Student: Which surface of the target does this nanobody cover? The target is a DUF2171 domain-containing protein from Sphingomonadaceae.

Target: MSIATINLGDRVRDKITGVEGIVIGITDWLTACRHIGVKREGVDKDGKPWEMMWFDEPNVTVIQPGVYAPAQPDPATGLKAGGPIPNGR

Starting nanobody: QVQLVESGGGLVQAGGTLKLSCAASGSISSLFWMAWYRQAPGKQRELVASIVLTGTTWYADSVKGRFTISKDNAENTLYLRMNSLKPEDTAVYYCKALALRPYREIDYWGQGTQVTVSS

A model of the two together, with the target as the first chain:
Amino acid sequence: MSIATINLGDRVRDKITGVEGIVIGITDWLTACRHIGVKREGVDKDGKPWEMMWFDEPNVTVIQPGVYAPAQPDPATGLKAGGPIPNGR
Amino acid sequence: QVQLVESGGGLVQAGGTLKLSCAASGSISSLFWMAWYRQAPGKQRELVASIVLTGTTWYADSVKGRFTISKDNAENTLYLRMNSLKPEDTAVYYCKALALRPYREIDYWGQGTQVTVSS
Repeated sequence: MSIATINLGDRVRDKITGVEGIVIGITDWLTACRHIGVKREGVDKDGKPWEMMWFDEPNVTVIQPGVYAPAQPDPATGLKAGGPIPNGR
Repeated sequence: QVQLVESGGGLVQAGGTLKLSCAASGSISSLFWMAWYRQAPGKQRELVASIVLTGTTWYADSVKGRFTISKDNAENTLYLRMNSLKPEDTAVYYCKALALRPYREIDYWGQGTQVTVSS
């Protein structure tokens, strides 16, 4: 049995709620499982995007890897769009 | 930062066609949703059509079947093809984009382009 690694830009599904969407955030916690930030695909009945939702990594499965490419670093600063420089240590 | 620049507005007779463009530039890799809004004189700004990055589209009932939203990812340009235009479509049309940031979403708006449909 293999367990697919969850990456930013993957299309995923939460087993508990059935919610599907794109992974837009992944957070690590000292004393808890990783959390997967999911942006639901599509729009609501009024054409507006849904709010981001967060799920526990063990309950999330990859439907389709790499639907969106991760943000690229800004050539001038090395920063990804909208975020701080990653801590690589 | 994202810059949105609309073009393609103008004066057209009822029944005519226009194609609006919205060129996006800057830090555009985080855009996940784009849309056209319009605001007629004395009315609230309303959502006309939207498209998510994966291609799902939505249309307000008042334009469904007449307007088509599309996006050219290579040119980073959002389009609105407006067919069978009516005087009621007269408005300033605005391009809007949403960018994802950690823990928030950021709105960007264009300056607007006037569409006037004569009867």

Tutor: It covers strand residues I24 and K39, the loop from G42 to P49, and Y68. Numbering runs sequentially along each chain, without an antibody scheme. All structures and outcomes here are computed and may not reflect real binding.

Student: The first round changes the binder's W to L at position 33 and L to M at position 100. W33 hydrogen-bonds to the target's G47 backbone and packs on P49, while L100 touches I24. Is binding predicted to drop?

Tutor: Yes, and no reliable pose emerges. Leucine cannot make tryptophan's hydrogen bond, but either change could be responsible.

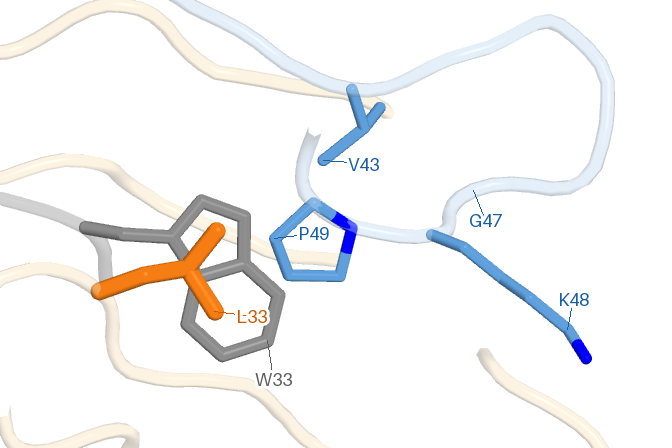
W to L at position 33 near target G47 and P49, with the old side chain gray, the new orange and target residues blue. The close-ups each come from a single predicted structure, whose polar contacts are dashed; the text counts only contacts that most of the models share.

Student: Next come S to P at position 50 and L to I at position 53, which contact target G47 and Y68 respectively. True or false: predicted binding changes very little.

Tutor: True. P50 replaces a hydrogen bond to G47 with packing, and I53 still meets Y68, so that bond seems dispensable.

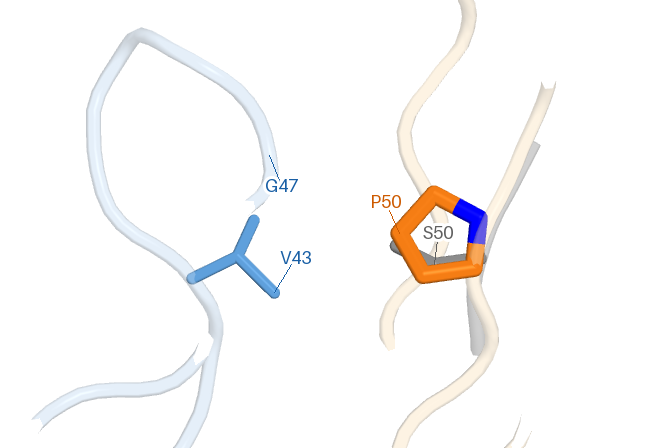
S to P at position 50 near target V43 and G47.

Student: Following L to F at position 100, against target I24, how does the binder compare?

Tutor: It is predicted to bind comparably. The ring keeps I24 and adds M52, with no evident benefit.

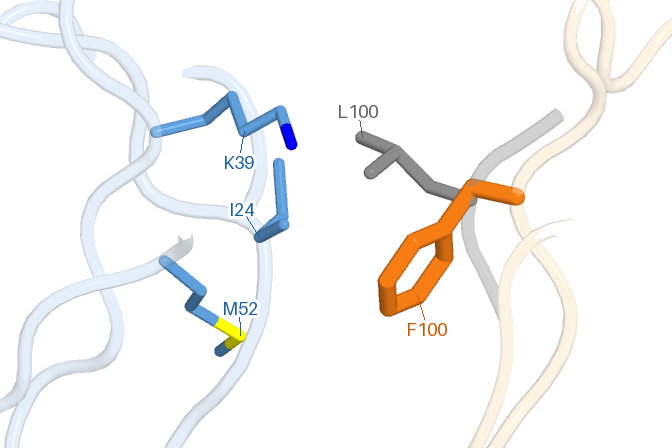
L to F at position 100 near target I24, K39 and M52.

Student: F32 rests on target K39 and P49. Does F to I at position 32 gain binding?

Tutor: No, it is predicted to be neutral. I32 keeps only K39, which apparently suffices in this pose.

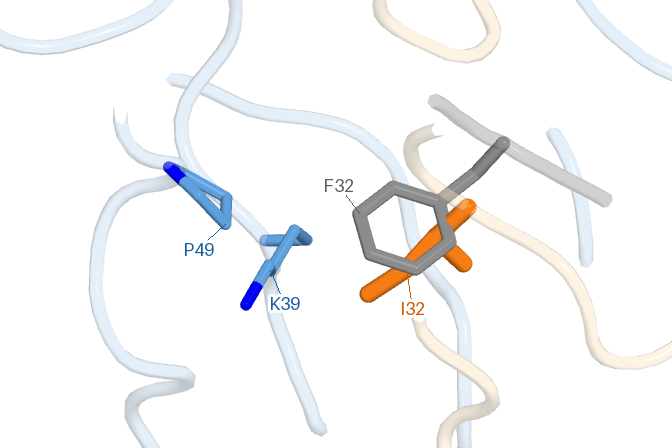
F to I at position 32 near target K39 and P49.

Student: Y103 grazes target W54. Does Y to M at position 103 tighten or loosen the modelled complex?

Tutor: Neither. The pose shifts and M103 finds no lasting partner, but there was probably little to lose.

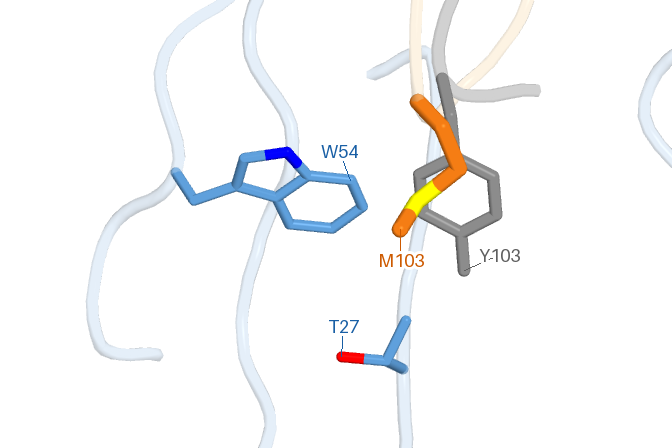
Y to M at position 103 near target T27 and W54.

Student: S30 has no stable contact. Is S to I at position 30 predicted to strengthen or weaken binding?

Tutor: Strengthen it, so I30 is carried forward. It packs on target A71, plausibly burying nonpolar surface that serine cannot. The binder's Y103 also gains T27, and E105 gains M52.

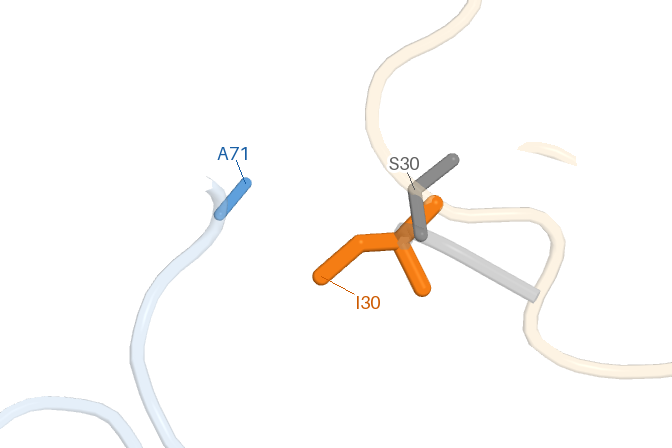
S to I at position 30 near target A71.

Student: Assume V to T at position 52 and E to L at position 105. V52 touches target G42, while E105 salt-bridges K39 and contacts M52. Is binding predicted to drop?

Tutor: No, it is predicted to rise, and both changes stay. In a shifted pose, T52 keeps G42, L105 packs on I24 and K39, and the binder's F32 reaches I24. Nonpolar packing may outweigh the salt bridge, though this round cannot separate the changes.

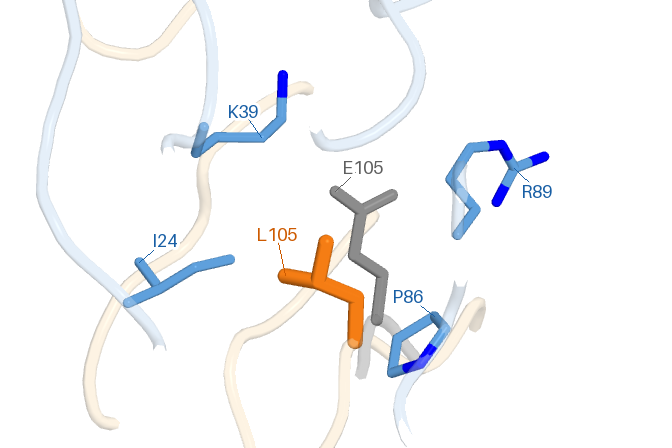
E to L at position 105 near target I24 and K39, with the old binder laid onto the new pose.

Student: I30 now lies against target Y68. True or false: I to S at position 30 barely alters predicted binding.

Tutor: False; it deteriorates sharply, leaving no dependable pose. Serine is probably too small and polar to replace that packing.

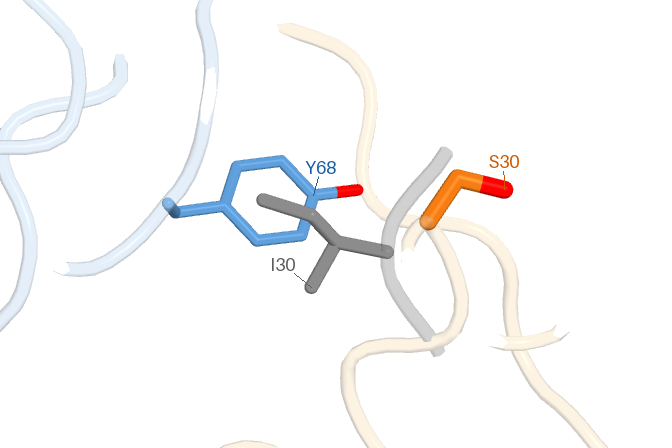
I to S at position 30 near target Y68.

Student: F32 touches target I24 and K39, and L98 touches P49. How does the binder compare following F to R at position 32 and L to H at position 98?

Tutor: It is predicted to bind far worse, and its placement is uncertain. Both changes put polar groups against nonpolar surface, and arginine may repel K39, but neither is isolated.

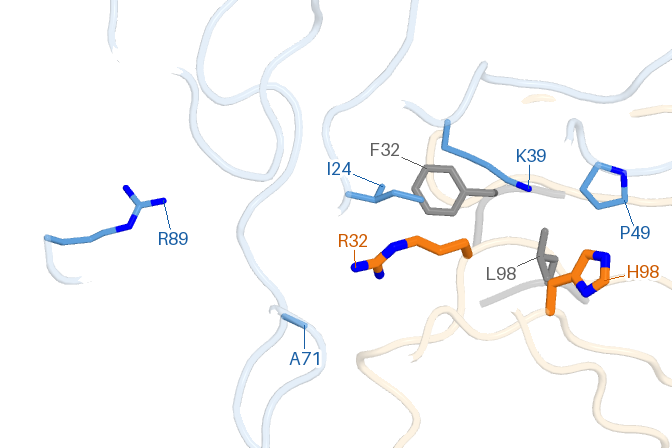
F to R at position 32 and L to H at position 98 near target I24, K39 and P49.

Student: With F32 now on I24 and K39, does F to I at position 32 gain binding?

Tutor: No, the predicted loss is large. The pose moves, and I32 holds only K39. This once neutral change probably hurts because the ring now also covers I24.

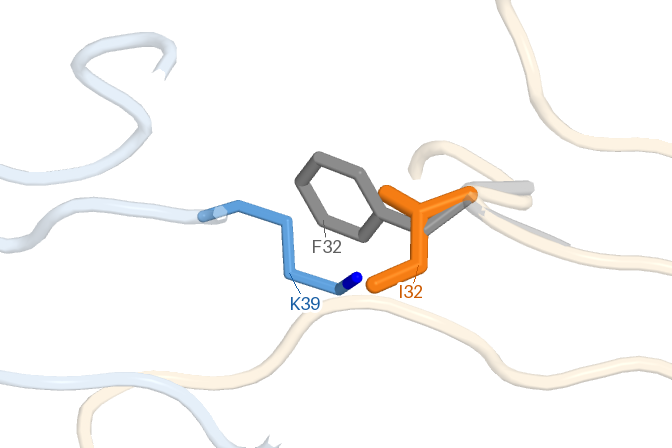
F to I at position 32 near target K39, with the old binder laid onto the new pose.

Student: P102 has no lasting contact. Does P to H at position 102 tighten or loosen the modelled complex?

Tutor: Neither. Histidine finds no steady partner either, which probably explains it.

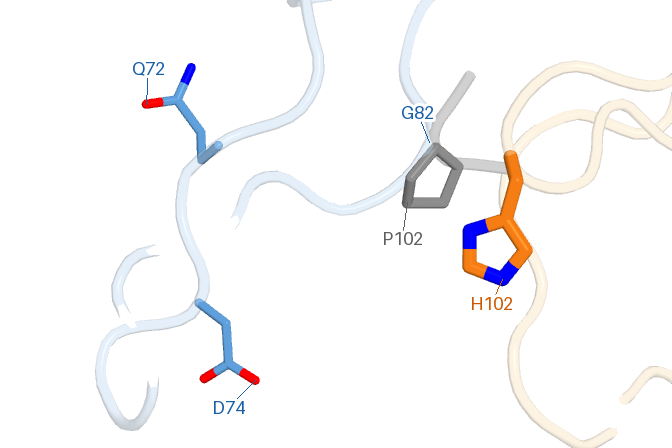
P to H at position 102 near target Q72, D74 and G82.

Student: Y103 is also unengaged. Is Y to S at position 103 predicted to strengthen or weaken binding?

Tutor: Neither. Serine likewise stays free, so the ring seems unnecessary in this pose.

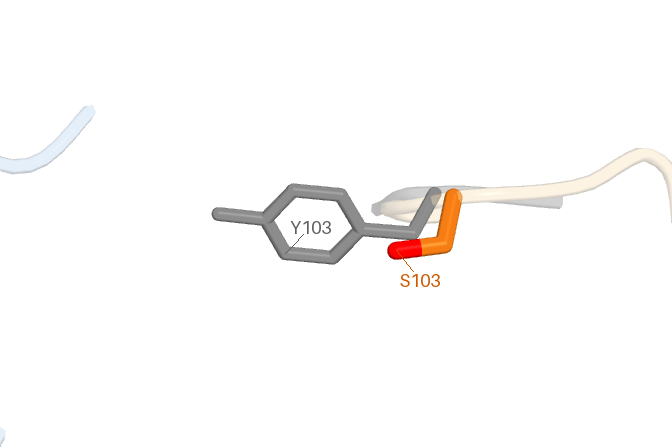
Y to S at position 103, with the old binder laid onto the new pose and no target residue close enough to draw.

Student: Assume I to F at position 30, against target Y68, and L to P at position 105, against I24 and K39. Is binding predicted to drop?

Tutor: Yes. The binder shifts, F30 only brushes Y68 and A71, and P105 loses its hold. Either loss of packing could explain it.

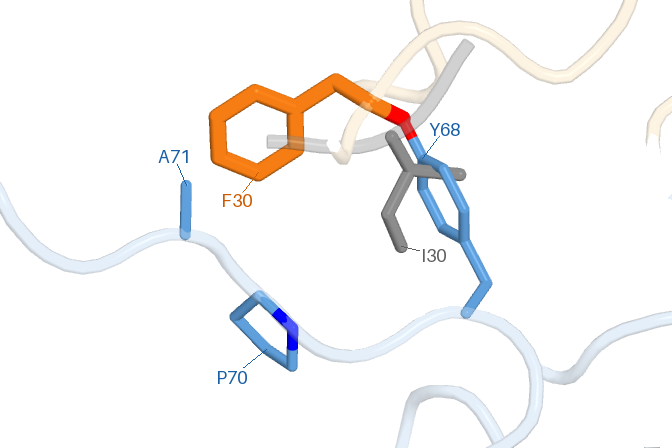
I to F at position 30 near target Y68 and A71, with the old binder laid onto the new pose.

Student: L53 packs on target Y68. True or false: L to Y at position 53 changes predicted binding very little.

Tutor: False; it improves, and Y53 joins the best design so far. In an adjusted pose, it keeps Y68, adds I22 and E41, and hydrogen-bonds to E41. A ring tipped with a hydroxyl seems to suit this partly nonpolar, partly acidic patch.

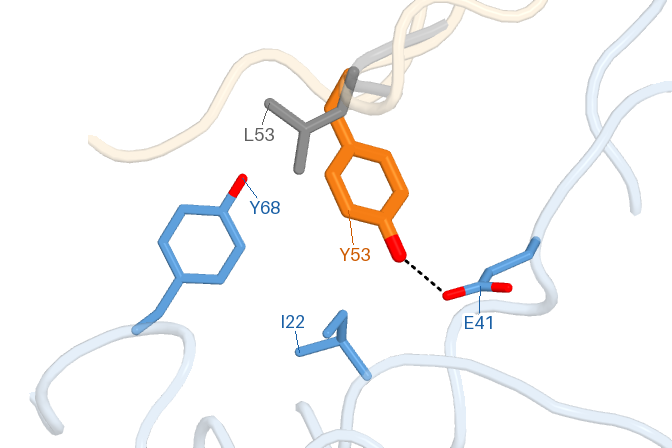
L to Y at position 53 near target I22, E41 and Y68.

Student: S29 has no steady partner, and L105 covers target I24 and K39. How does the binder compare following S to Q at position 29 and L to E at position 105?

Tutor: It is predicted to bind worse. Q29 only skims G82. E105 regains K39 and M52, but the pose moves, perhaps at the cost seen elsewhere: I30 leaves Y68, and Y53 loses its bond to E41.

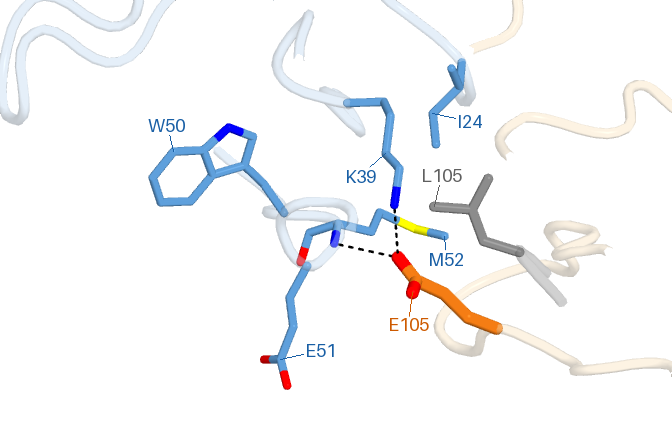
L to E at position 105 near target I24, K39 and M52.

Student: Does L to E at position 105 alone, starting from those same I24 and K39 contacts, gain binding?

Tutor: No, it is predicted to lose binding even without Q29. The salt bridge and M52 contacts return, but the shifted Y53 stops packing on I22 and E41, which may be the price.

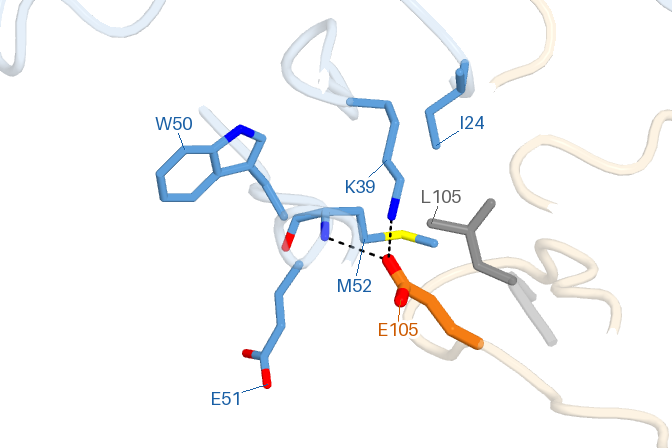
L to E at position 105 near target I24, K39 and M52.

Student: Now L to F at position 31, which has no stable contact, accompanies L to E at position 105, again starting from I24 and K39. Does that tighten or loosen the modelled complex?

Tutor: It tightens it, and both are kept. E105 salt-bridges K39 without engaging M52, the binder's I30 backbone bonds to Y68, and L100 gains I22 and K39. Since E105 alone loses, F31 makes the difference. It hardly touches Y68, so it may act by repositioning the loops.

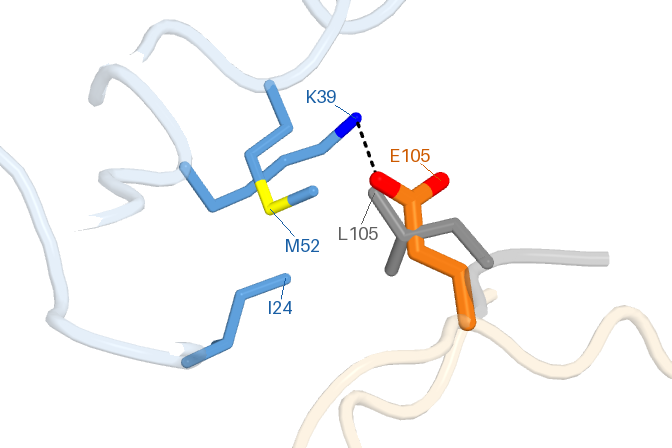
L to E at position 105 near target I24, K39 and M52.

Student: L100 now packs on target I22, I24, K39 and Y68, and its backbone bonds to Y68. Is L to F at position 100 predicted to strengthen or weaken binding?

Tutor: Weaken it greatly. F100 keeps only I24 and K39, while the shifted binder loses hydrogen bonds to Y68 and E41. The ring, tolerated earlier, probably cannot fit this more enclosed site.

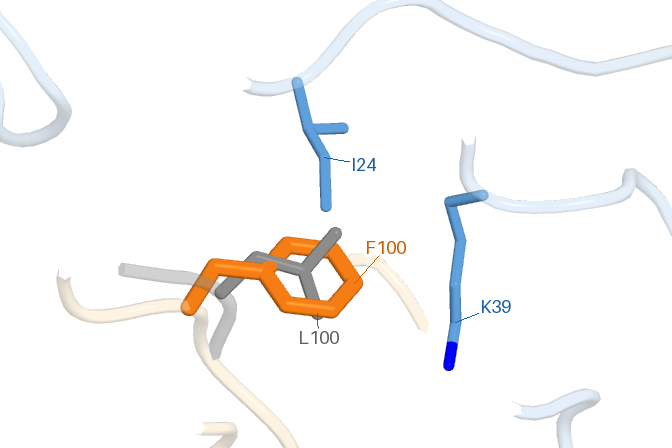
L to F at position 100 near target I24 and K39, with the old binder laid onto the new pose.

Student: Which design is best overall?

Tutor: The one with I30, F31, T52, Y53 and the original E105. It is predicted to bind far better than the start, with moderate confidence in its interface.

Final nanobody: QVQLVESGGGLVQAGGTLKLSCAASGSISIFFWMAWYRQAPGKQRELVASITYTGTTWYADSVKGRFTISKDNAENTLYLRMNSLKPEDTAVYYCKALALRPYREIDYWGQGTQVTVSS

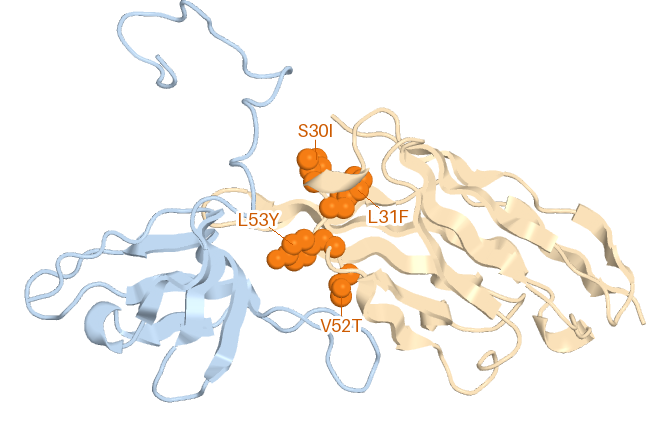
The final complex, with the target pale blue, the binder pale orange and side chains differing from the start as orange spheres.

Student: What does this target want from a binder?

Tutor: The predictions favor nonpolar packing around target I22, I24, K39 and Y68, supported by the binder's I30, aromatic F32 and compact L100. Y53 adds a ring and a hydrogen bond to E41. Position 105 favors leucine, or glutamate when F31 is present.

The binder's W33, S50 and W58 hydrogen-bond to the backbone of the target's K45 to G47 stretch, and L98 covers P49. Y103 finally bonds to the I24 and I26 backbone, though positions 102 and 103 tolerate change in earlier poses.

The predictions argue against serine at 30, isoleucine or arginine at 32, and phenylalanine at 100 in the later poses, although arginine appears only in a paired change. A change that is harmless in one pose can be costly in another.